The target was a nucleotidyltransferase family protein from Hymenobacter.

Target sequence: MSPEHEQLYRRTLHALVEAGLEFCVIGSLALRWQCPTLAHWPAHDCDLLVPFDVAQLNRLVQLLQATGWELTLWQKPVPVPLTEAQLRGKYYLRARWQGAILDLSYENAFMRWEEFAPERHWQAGLPLASVPHLLYQCIRRNTPADREILRLCQAAGEASS

Starting minibinder sequence: SLLEAIAEVAEAIFQYEKAVDTNGLDEELLDKFIDRGESIIDEADKLYESVEASGSGEMDEEQEEEAERIEEKAEALIRDIKRALQ

This is the structural model for those sequences.
């Protein structure tokens, strides 16, 4: 991840916090920021978990568009305003800016907002999903990248080099 | 269940779209996966509308069979996406 993209993500996330919008950072970026053994993990995207609240999703879209992000819903320009019917079943919105990717997961059946939100870890003013919640998702998905993350979290502490 | 399968389709499309963006995978194939995903969502929406119109909130036998057929389409799409990712 380029320093420019990491700075862009952090500025954007701070703007969301200042606007009173509810989210938590998930995925490899949240792990990278919380786990020293993953400090150099090649996280390219910023992934957010957000509640399925149509009014809040519309506020998120408006703020991101106003700051320069291009938003899509399954590769098509996001409708403004969004309705529940348009959102249901598609599970995420994607925001793009000059190669940076910010995803808003609003309907993930495997990561429930009500479960994740109370356990958020606030770091440098940003709400991160808890490490146990994040690692369980790696176990559940079990992709090659997920297995490598789990290996690094378990074994890299022993090697420390 | 049908709702779990739809959730998994959306996650698979998310992962394939990310791979197109980062690894240069086939964007034309992504469009086809999205078309299939939208068709599955449309069929599920129509099914749930018919369940709501019946007034009971429960599926009858014909509706359950339709739910299984839609779920099979979702599972096939998921398998095709996962194969394309490998």
């Amino acid at each position: 991840m380029s320093p420019e993209h990491e700075q862009l993500y952090r500025r954007t996330l701070h703007a969301l916090v200042e606007a009173g919008l509810e989210f938590c950072v998930i995925g490899s970026l949240a792990l990278r920021w919380q786990c020293p053994t993953l400090a150099h993990w090649p996280a390219h995207d910023c992934d957010l978990l957000v509640p399925f609240d149509v009014a809040q999703l519309n506020r998120l879209v408006q703020l991101l568009q106003a700051t320069g992000w291009e938003l899509t819903l399954w590769q098509k320009p996001v409708p403004v305003p969004l309705t529940e019917a348009q959102l249901r079943g598609k599970y995420y919105l994607r925001a793009r800016w000059q190669g940076a990717i910010l995803d808003l997961s609003y309907e993930n059946a495997f990561m429930r907002w009500e479960e994740f939100a109370p356990e958020r870890h606030w770091q440098a003013g940003l709400p991160l999903a808890s490490v146990p919640h994040l690692l369980y998702q790696c176990i559940r998905r079990n992709t090659p990248a997920d297995r490598e993350i789990l290996r690094l979290c378990q074994a890299a502490g022993e090697a420390s080099s | 269940s049908l709702l779990e399968a739809i959730a998994e389709v959306a996650e698979a499309i998310f992962q394939y779209e990310k791979a197109v963006d980062t690894n240069g995978l086939d964007e034309e194939l992504l469009d086809k996966f999205i078309d299939r995903g939208e068709s599955i969502i449309d069929e599920a929406d129509k099914l749930y509308e018919s369940v709501e119109a019946s007034g009971s909130g429960e599926m009858d036998e014909e509706q359950e069979e339709e739910a299984e057929r839609i779920e099979e389409k979702a599972e096939a799409l998921i398998r095709d996406i996962k194969r394309a990712l490998q």

All structures and binding effects described here were computed, not measured.

## Trial 1

With arginine in place of Glu17 and valine in place of Ile41, the binder was predicted to bind far worse than the starting design, which remained the reference. No reliable pose emerged. On helix 1, Glu17 had formed salt bridges with target Arg94 and Arg96, which arginine would probably repel. On helix 2, Ile41 had packed against target Trp74, so either substitution could have contributed.

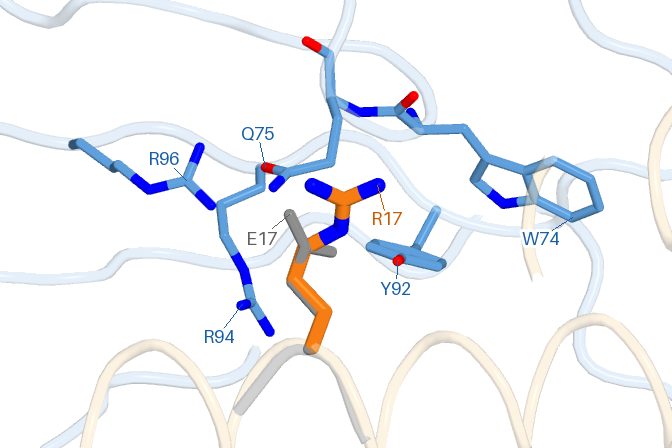
Arginine in place of Glu17 near target Arg94 and Arg96, with the old side chain gray, the new one orange and target residues blue. Here and below, any dashes link polar atoms that lie close in one sampled model; some don't hold up in repeat predictions, and the text doesn't count them.

## Trial 2

Asparagine in place of Gly37 was far inferior by the score and was dropped. This helix 2 glycine had grazed target Trp74, and the variant had no dependable pose, suggesting little room for a side chain.

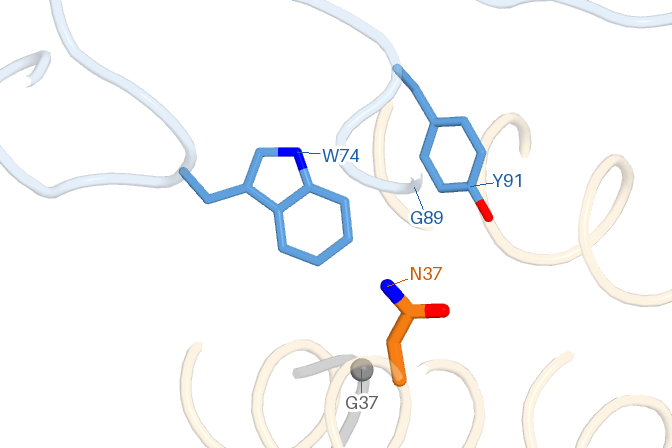
Asparagine in place of Gly37, with target Trp74, Gly89 and Tyr91.

## Trial 3

Asparagine in place of the binder's Asp45 was predicted to be tolerated, without gain, and the reference stood. The helix 2 aspartate had no lasting target contact, and the amide only brushed target Arg88.

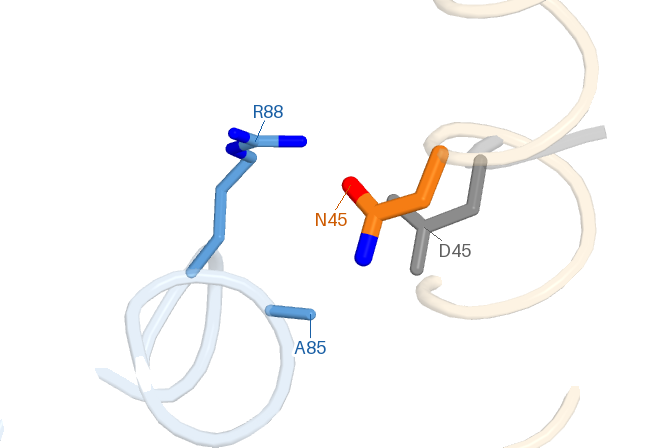
Asparagine in place of binder Asp45, with target Ala85 and Arg88.

## Trial 4

Valine in place of Ala7, with aspartate in place of Glu49, was superior by the score, giving a new reference. On helix 1, Ala7 had scarcely reached the target, whereas the larger valine packed against its loop residues Tyr91 and Phe110. Binder Glu11 also gained a hydrogen bond to target Asn108. Neither acid at position 49 made steady contact, so valine was the likelier contributor, though it was not tested alone.

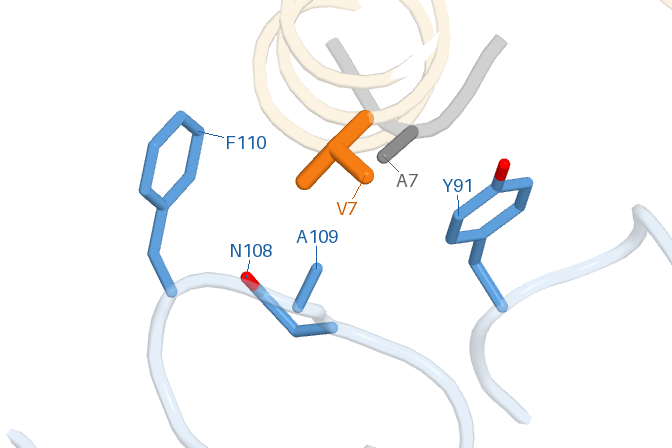
Valine in place of Ala7, with target Tyr91, Asn108, Ala109 and Phe110.

## Trial 5

The variant with asparagine in place of Phe14 was predicted to bind worse and was discarded. The helix 1 ring had lain against target strand residues Tyr92 and Asp103. Asparagine, perhaps too short to reach them, held no steady contact, and the binder adopted a different pose.

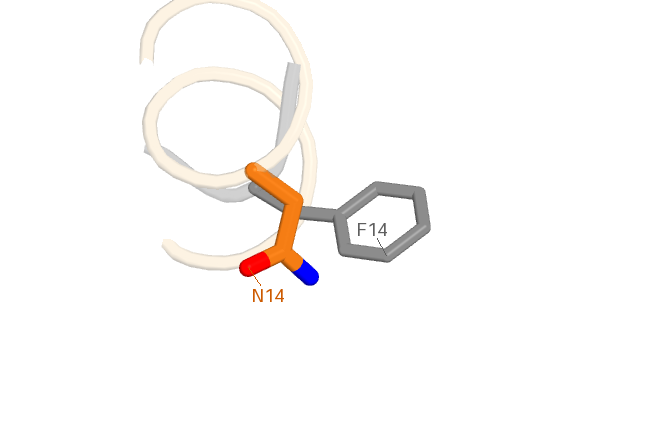
Asparagine in place of binder Phe14, with no target residue near enough to be drawn.

## Trial 6

Alanine in place of Glu17 and leucine in place of Ile41 were together predicted to be severely damaging, and neither was kept. Alanine touched target Trp74 and made a backbone hydrogen bond to Tyr92, but could not replace the salt bridges to Arg94 and Arg96. Leucine lost the packing of Ile41 against target Trp74 and Gly89. Either loss could have mattered.

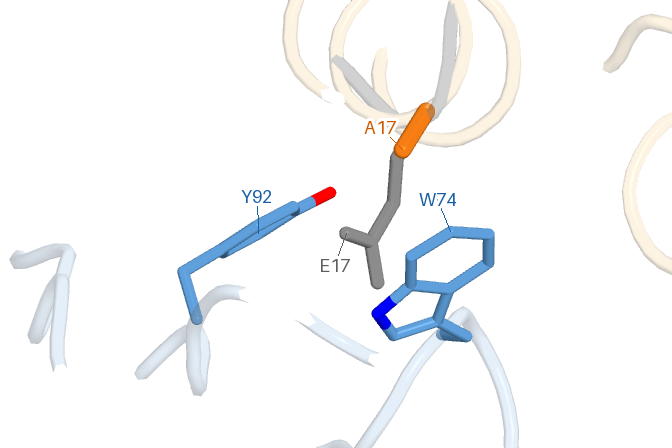
Alanine in place of Glu17, with target Trp74 and Tyr92.

## Trial 7

Alanine in place of Glu11 proved far inferior by the score, leaving the reference unchanged. The glutamate had made a hydrogen bond to target Asn108 and a salt bridge with Arg140. A methyl group can form neither, which may explain why no credible pose was found.

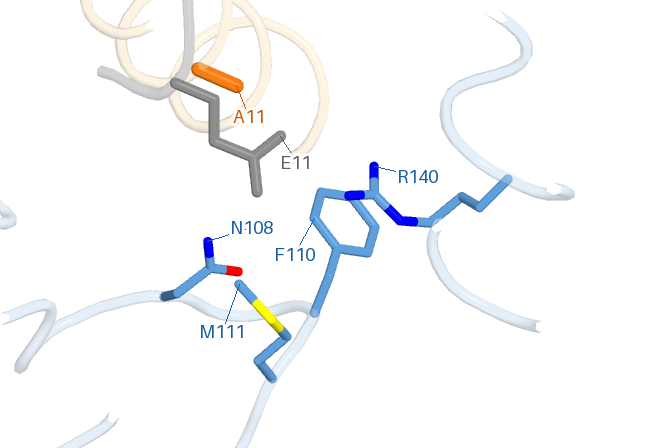
Alanine in place of Glu11, with target Asn108, Phe110, Met111 and Arg140.

## Trial 8

With methionine in place of both Lys18 and Gly37, the binder was predicted to bind much worse, and the pair was dropped. No pose could be assigned reliably. On helix 1, Lys18 had formed salt bridges with target Asp45, Asp47 and Asp103, which uncharged methionine cannot do. Crowding at position 37, as suspected in trial 2, was also plausible.

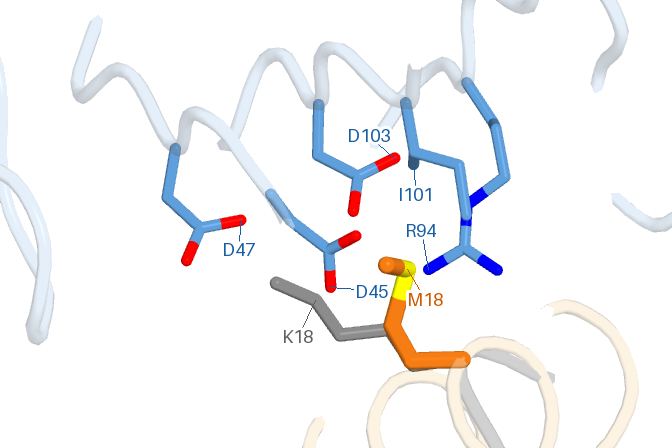
Methionine in place of Lys18, with target Asp45, Asp47, Arg94, Ile101 and Asp103.

## Trial 9

Valine in place of Ile6 and arginine in place of Phe14 were predicted to be highly advantageous, and the variant became the reference. Arginine preserved the packing on target Tyr92 and Asp103 and added salt bridges to Asp47 and Asp103, apparently outweighing the like charge of nearby Arg94. The shorter valine, on helix 1, largely withdrew from target Tyr91. Elsewhere, binder Asp49 paired with target Arg88. The contacts pointed to arginine, although its effect was not isolated.

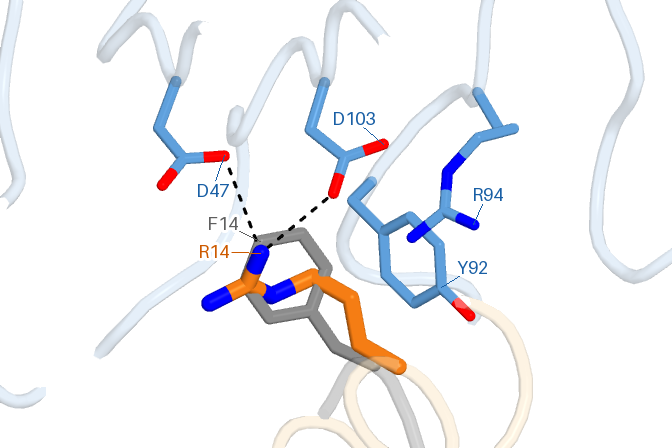
Arginine in place of Phe14, with target Asp47, Tyr92, Arg94 and Asp103.

## Trial 10

Valine in place of Glu38 left predicted binding about the same and was not adopted. This helix 2 position still packed against target Trp74 but lost its salt bridge to Lys90, which therefore seemed dispensable.

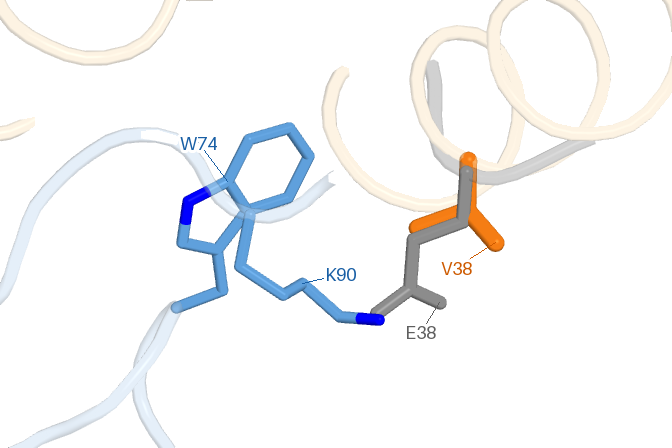
Valine in place of Glu38, with target Trp74 and Lys90.

## Trial 11

Asparagine in place of Asp49 was level with the reference by the score, so aspartate stayed. Removing this helix 2 charge broke the salt bridge to target Arg88, implying that the pair contributed little.

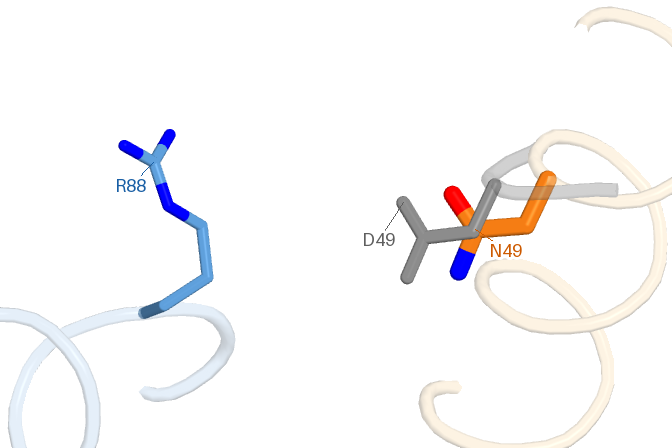
Asparagine in place of Asp49, with target Arg88.

## Trial 12

On the current reference, asparagine in place of the binder's Asp45 was predicted to bind better and was carried forward. Aspartate had only skimmed target Arg88, while asparagine packed against it, and binder Glu38 gained packing on target Lys90. The same substitution had been neutral in trial 3, so its value seemed to depend on the intervening changes.

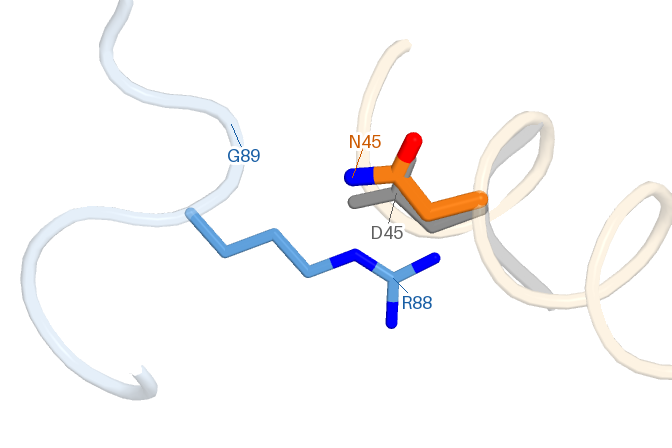
Asparagine in place of binder Asp45, with target Arg88 and Gly89.

## Trial 13

Leucine in place of Ala10 was predicted to be strongly damaging and was not retained. On helix 1, alanine had packed against target Tyr91, and leucine reached Trp74 as well. However, binder Ile13 lost its packing on target Trp74, and Arg14 its packing on Tyr92, suggesting that the extra bulk displaced its neighbors.

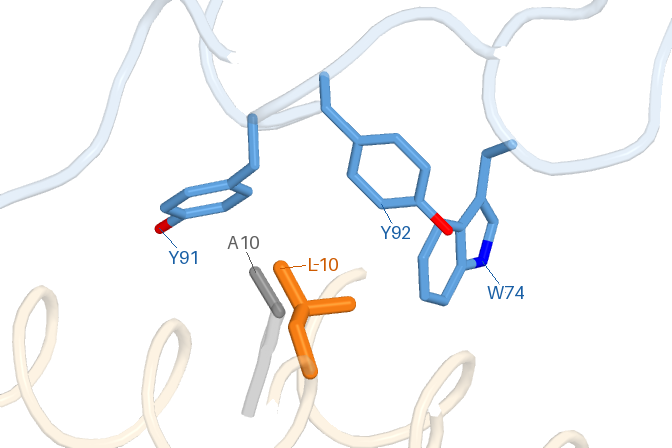
Leucine in place of Ala10, with target Trp74, Tyr91 and Tyr92.

## Trial 14

Serine in place of Val7, combined with tyrosine in place of Asn45, was superior by the score and became the reference. Serine gave up packing on target Phe110, kept Tyr91 and hydrogen-bonded to the Ala109 backbone. The long tyrosine extended the contact at target Arg88 to Gly89 and Glu107, with hydrogen bonds to Tyr91 and Glu107. Both hydroxyl-bearing residues found partners in the target's loops, and their contributions could not be separated.

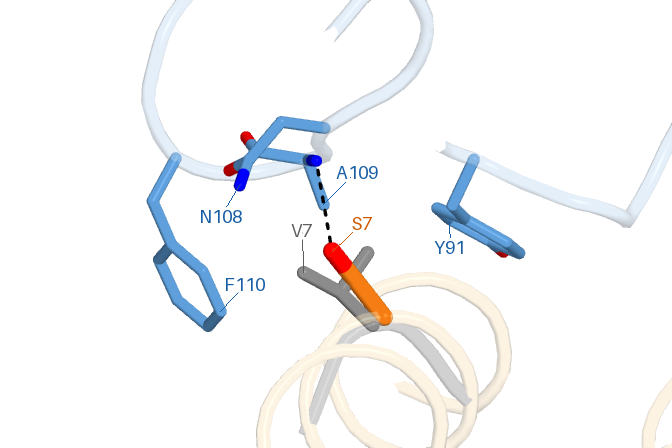
Serine in place of Val7, with target Tyr91, Asn108, Ala109 and Phe110.

## Trial 15

Isoleucine in place of Val6 and threonine in place of Ser7 were predicted to be neutral together, and the reference was kept. Position 6 stayed in marginal contact with target Tyr91. Threonine retained the hydrogen bond to the target's Ala109 backbone and packed against Asn108 and Phe110. Binder Glu11 regained its bonds to target Asn108 and Arg140, while Tyr45 lost its bond to Tyr91, possibly offsetting the gains.

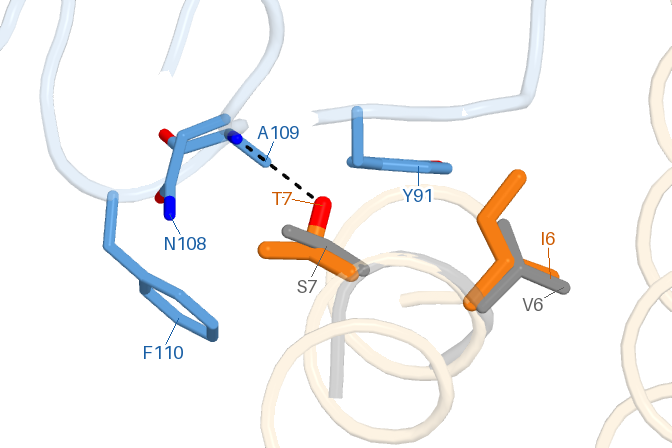
Threonine in place of Ser7 and isoleucine in place of Val6, with target Tyr91, Asn108, Ala109 and Phe110.

## Trial 16

Valine in place of Glu17, with serine in place of Leu30, was inferior by the score and was set aside. Valine still packed against target Gln75 but lacked the hydrogen bond to Tyr92 and the salt bridge to Arg96. On helix 2, the small serine lost leucine's contact with target Gln75, and binder Asp21 no longer packed against target Arg96 and Ile101. Both substitutions may have loosened this region.

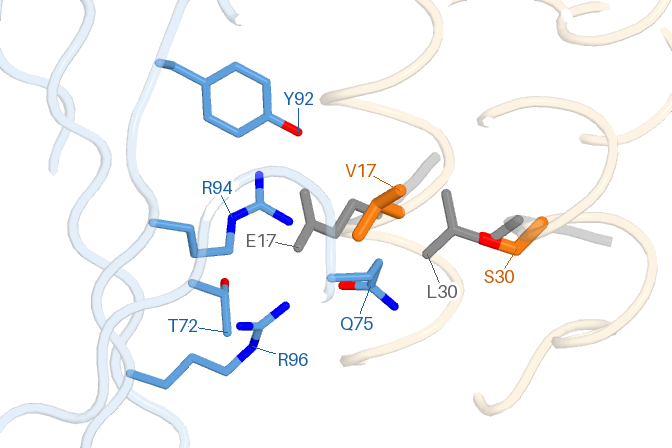
Valine in place of Glu17 and serine in place of Leu30, with target Thr72, Gln75, Tyr92, Arg94 and Arg96.

## Resulting design and target preferences

The best design came from trial 14 and carried Val6, Ser7, Arg14, Tyr45 and Asp49. It was predicted to bind far better than the starting design, with a confidently modelled interface.

Final sequence: SLLEAVSEVAEAIRQYEKAVDTNGLDEELLDKFIDRGESIIDEAYKLYDSVEASGSGEMDEEQEEEAERIEEKAEALIRDIKRALQ

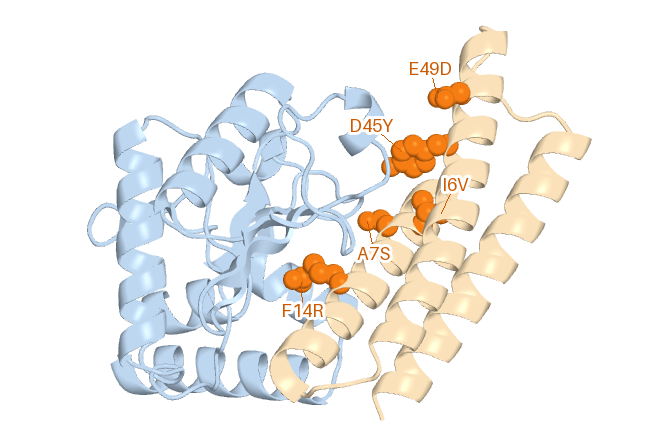
The final complex, with the target pale blue, the binder pale orange and side chains that differ from the start as orange spheres.

The predictions favored complementary charges along helix 1: Arg14 and Lys18 facing the target's aspartates, and Glu17 and Asp21 facing its Arg94 and Arg96. Every variant lacking Glu17 or Lys18 fared worse, although each carried a second substitution. Glu11 also appeared worth keeping, despite having no steady contact in the final model.

Against the target's loops, the favored designs had serine or threonine at position 7 to bond with the Ala109 backbone, and tyrosine at position 45 to reach Glu107. Nonpolar Ile13, Leu30, Ile34 and Ile41 covered target Trp74 and Gln75, while the salt bridges from positions 38 and 49 seemed optional. The predictions argued against enlarging Ala10 or Gly37, placing a short polar side chain at position 14, or removing the charges of Glu11, Glu17 and Lys18.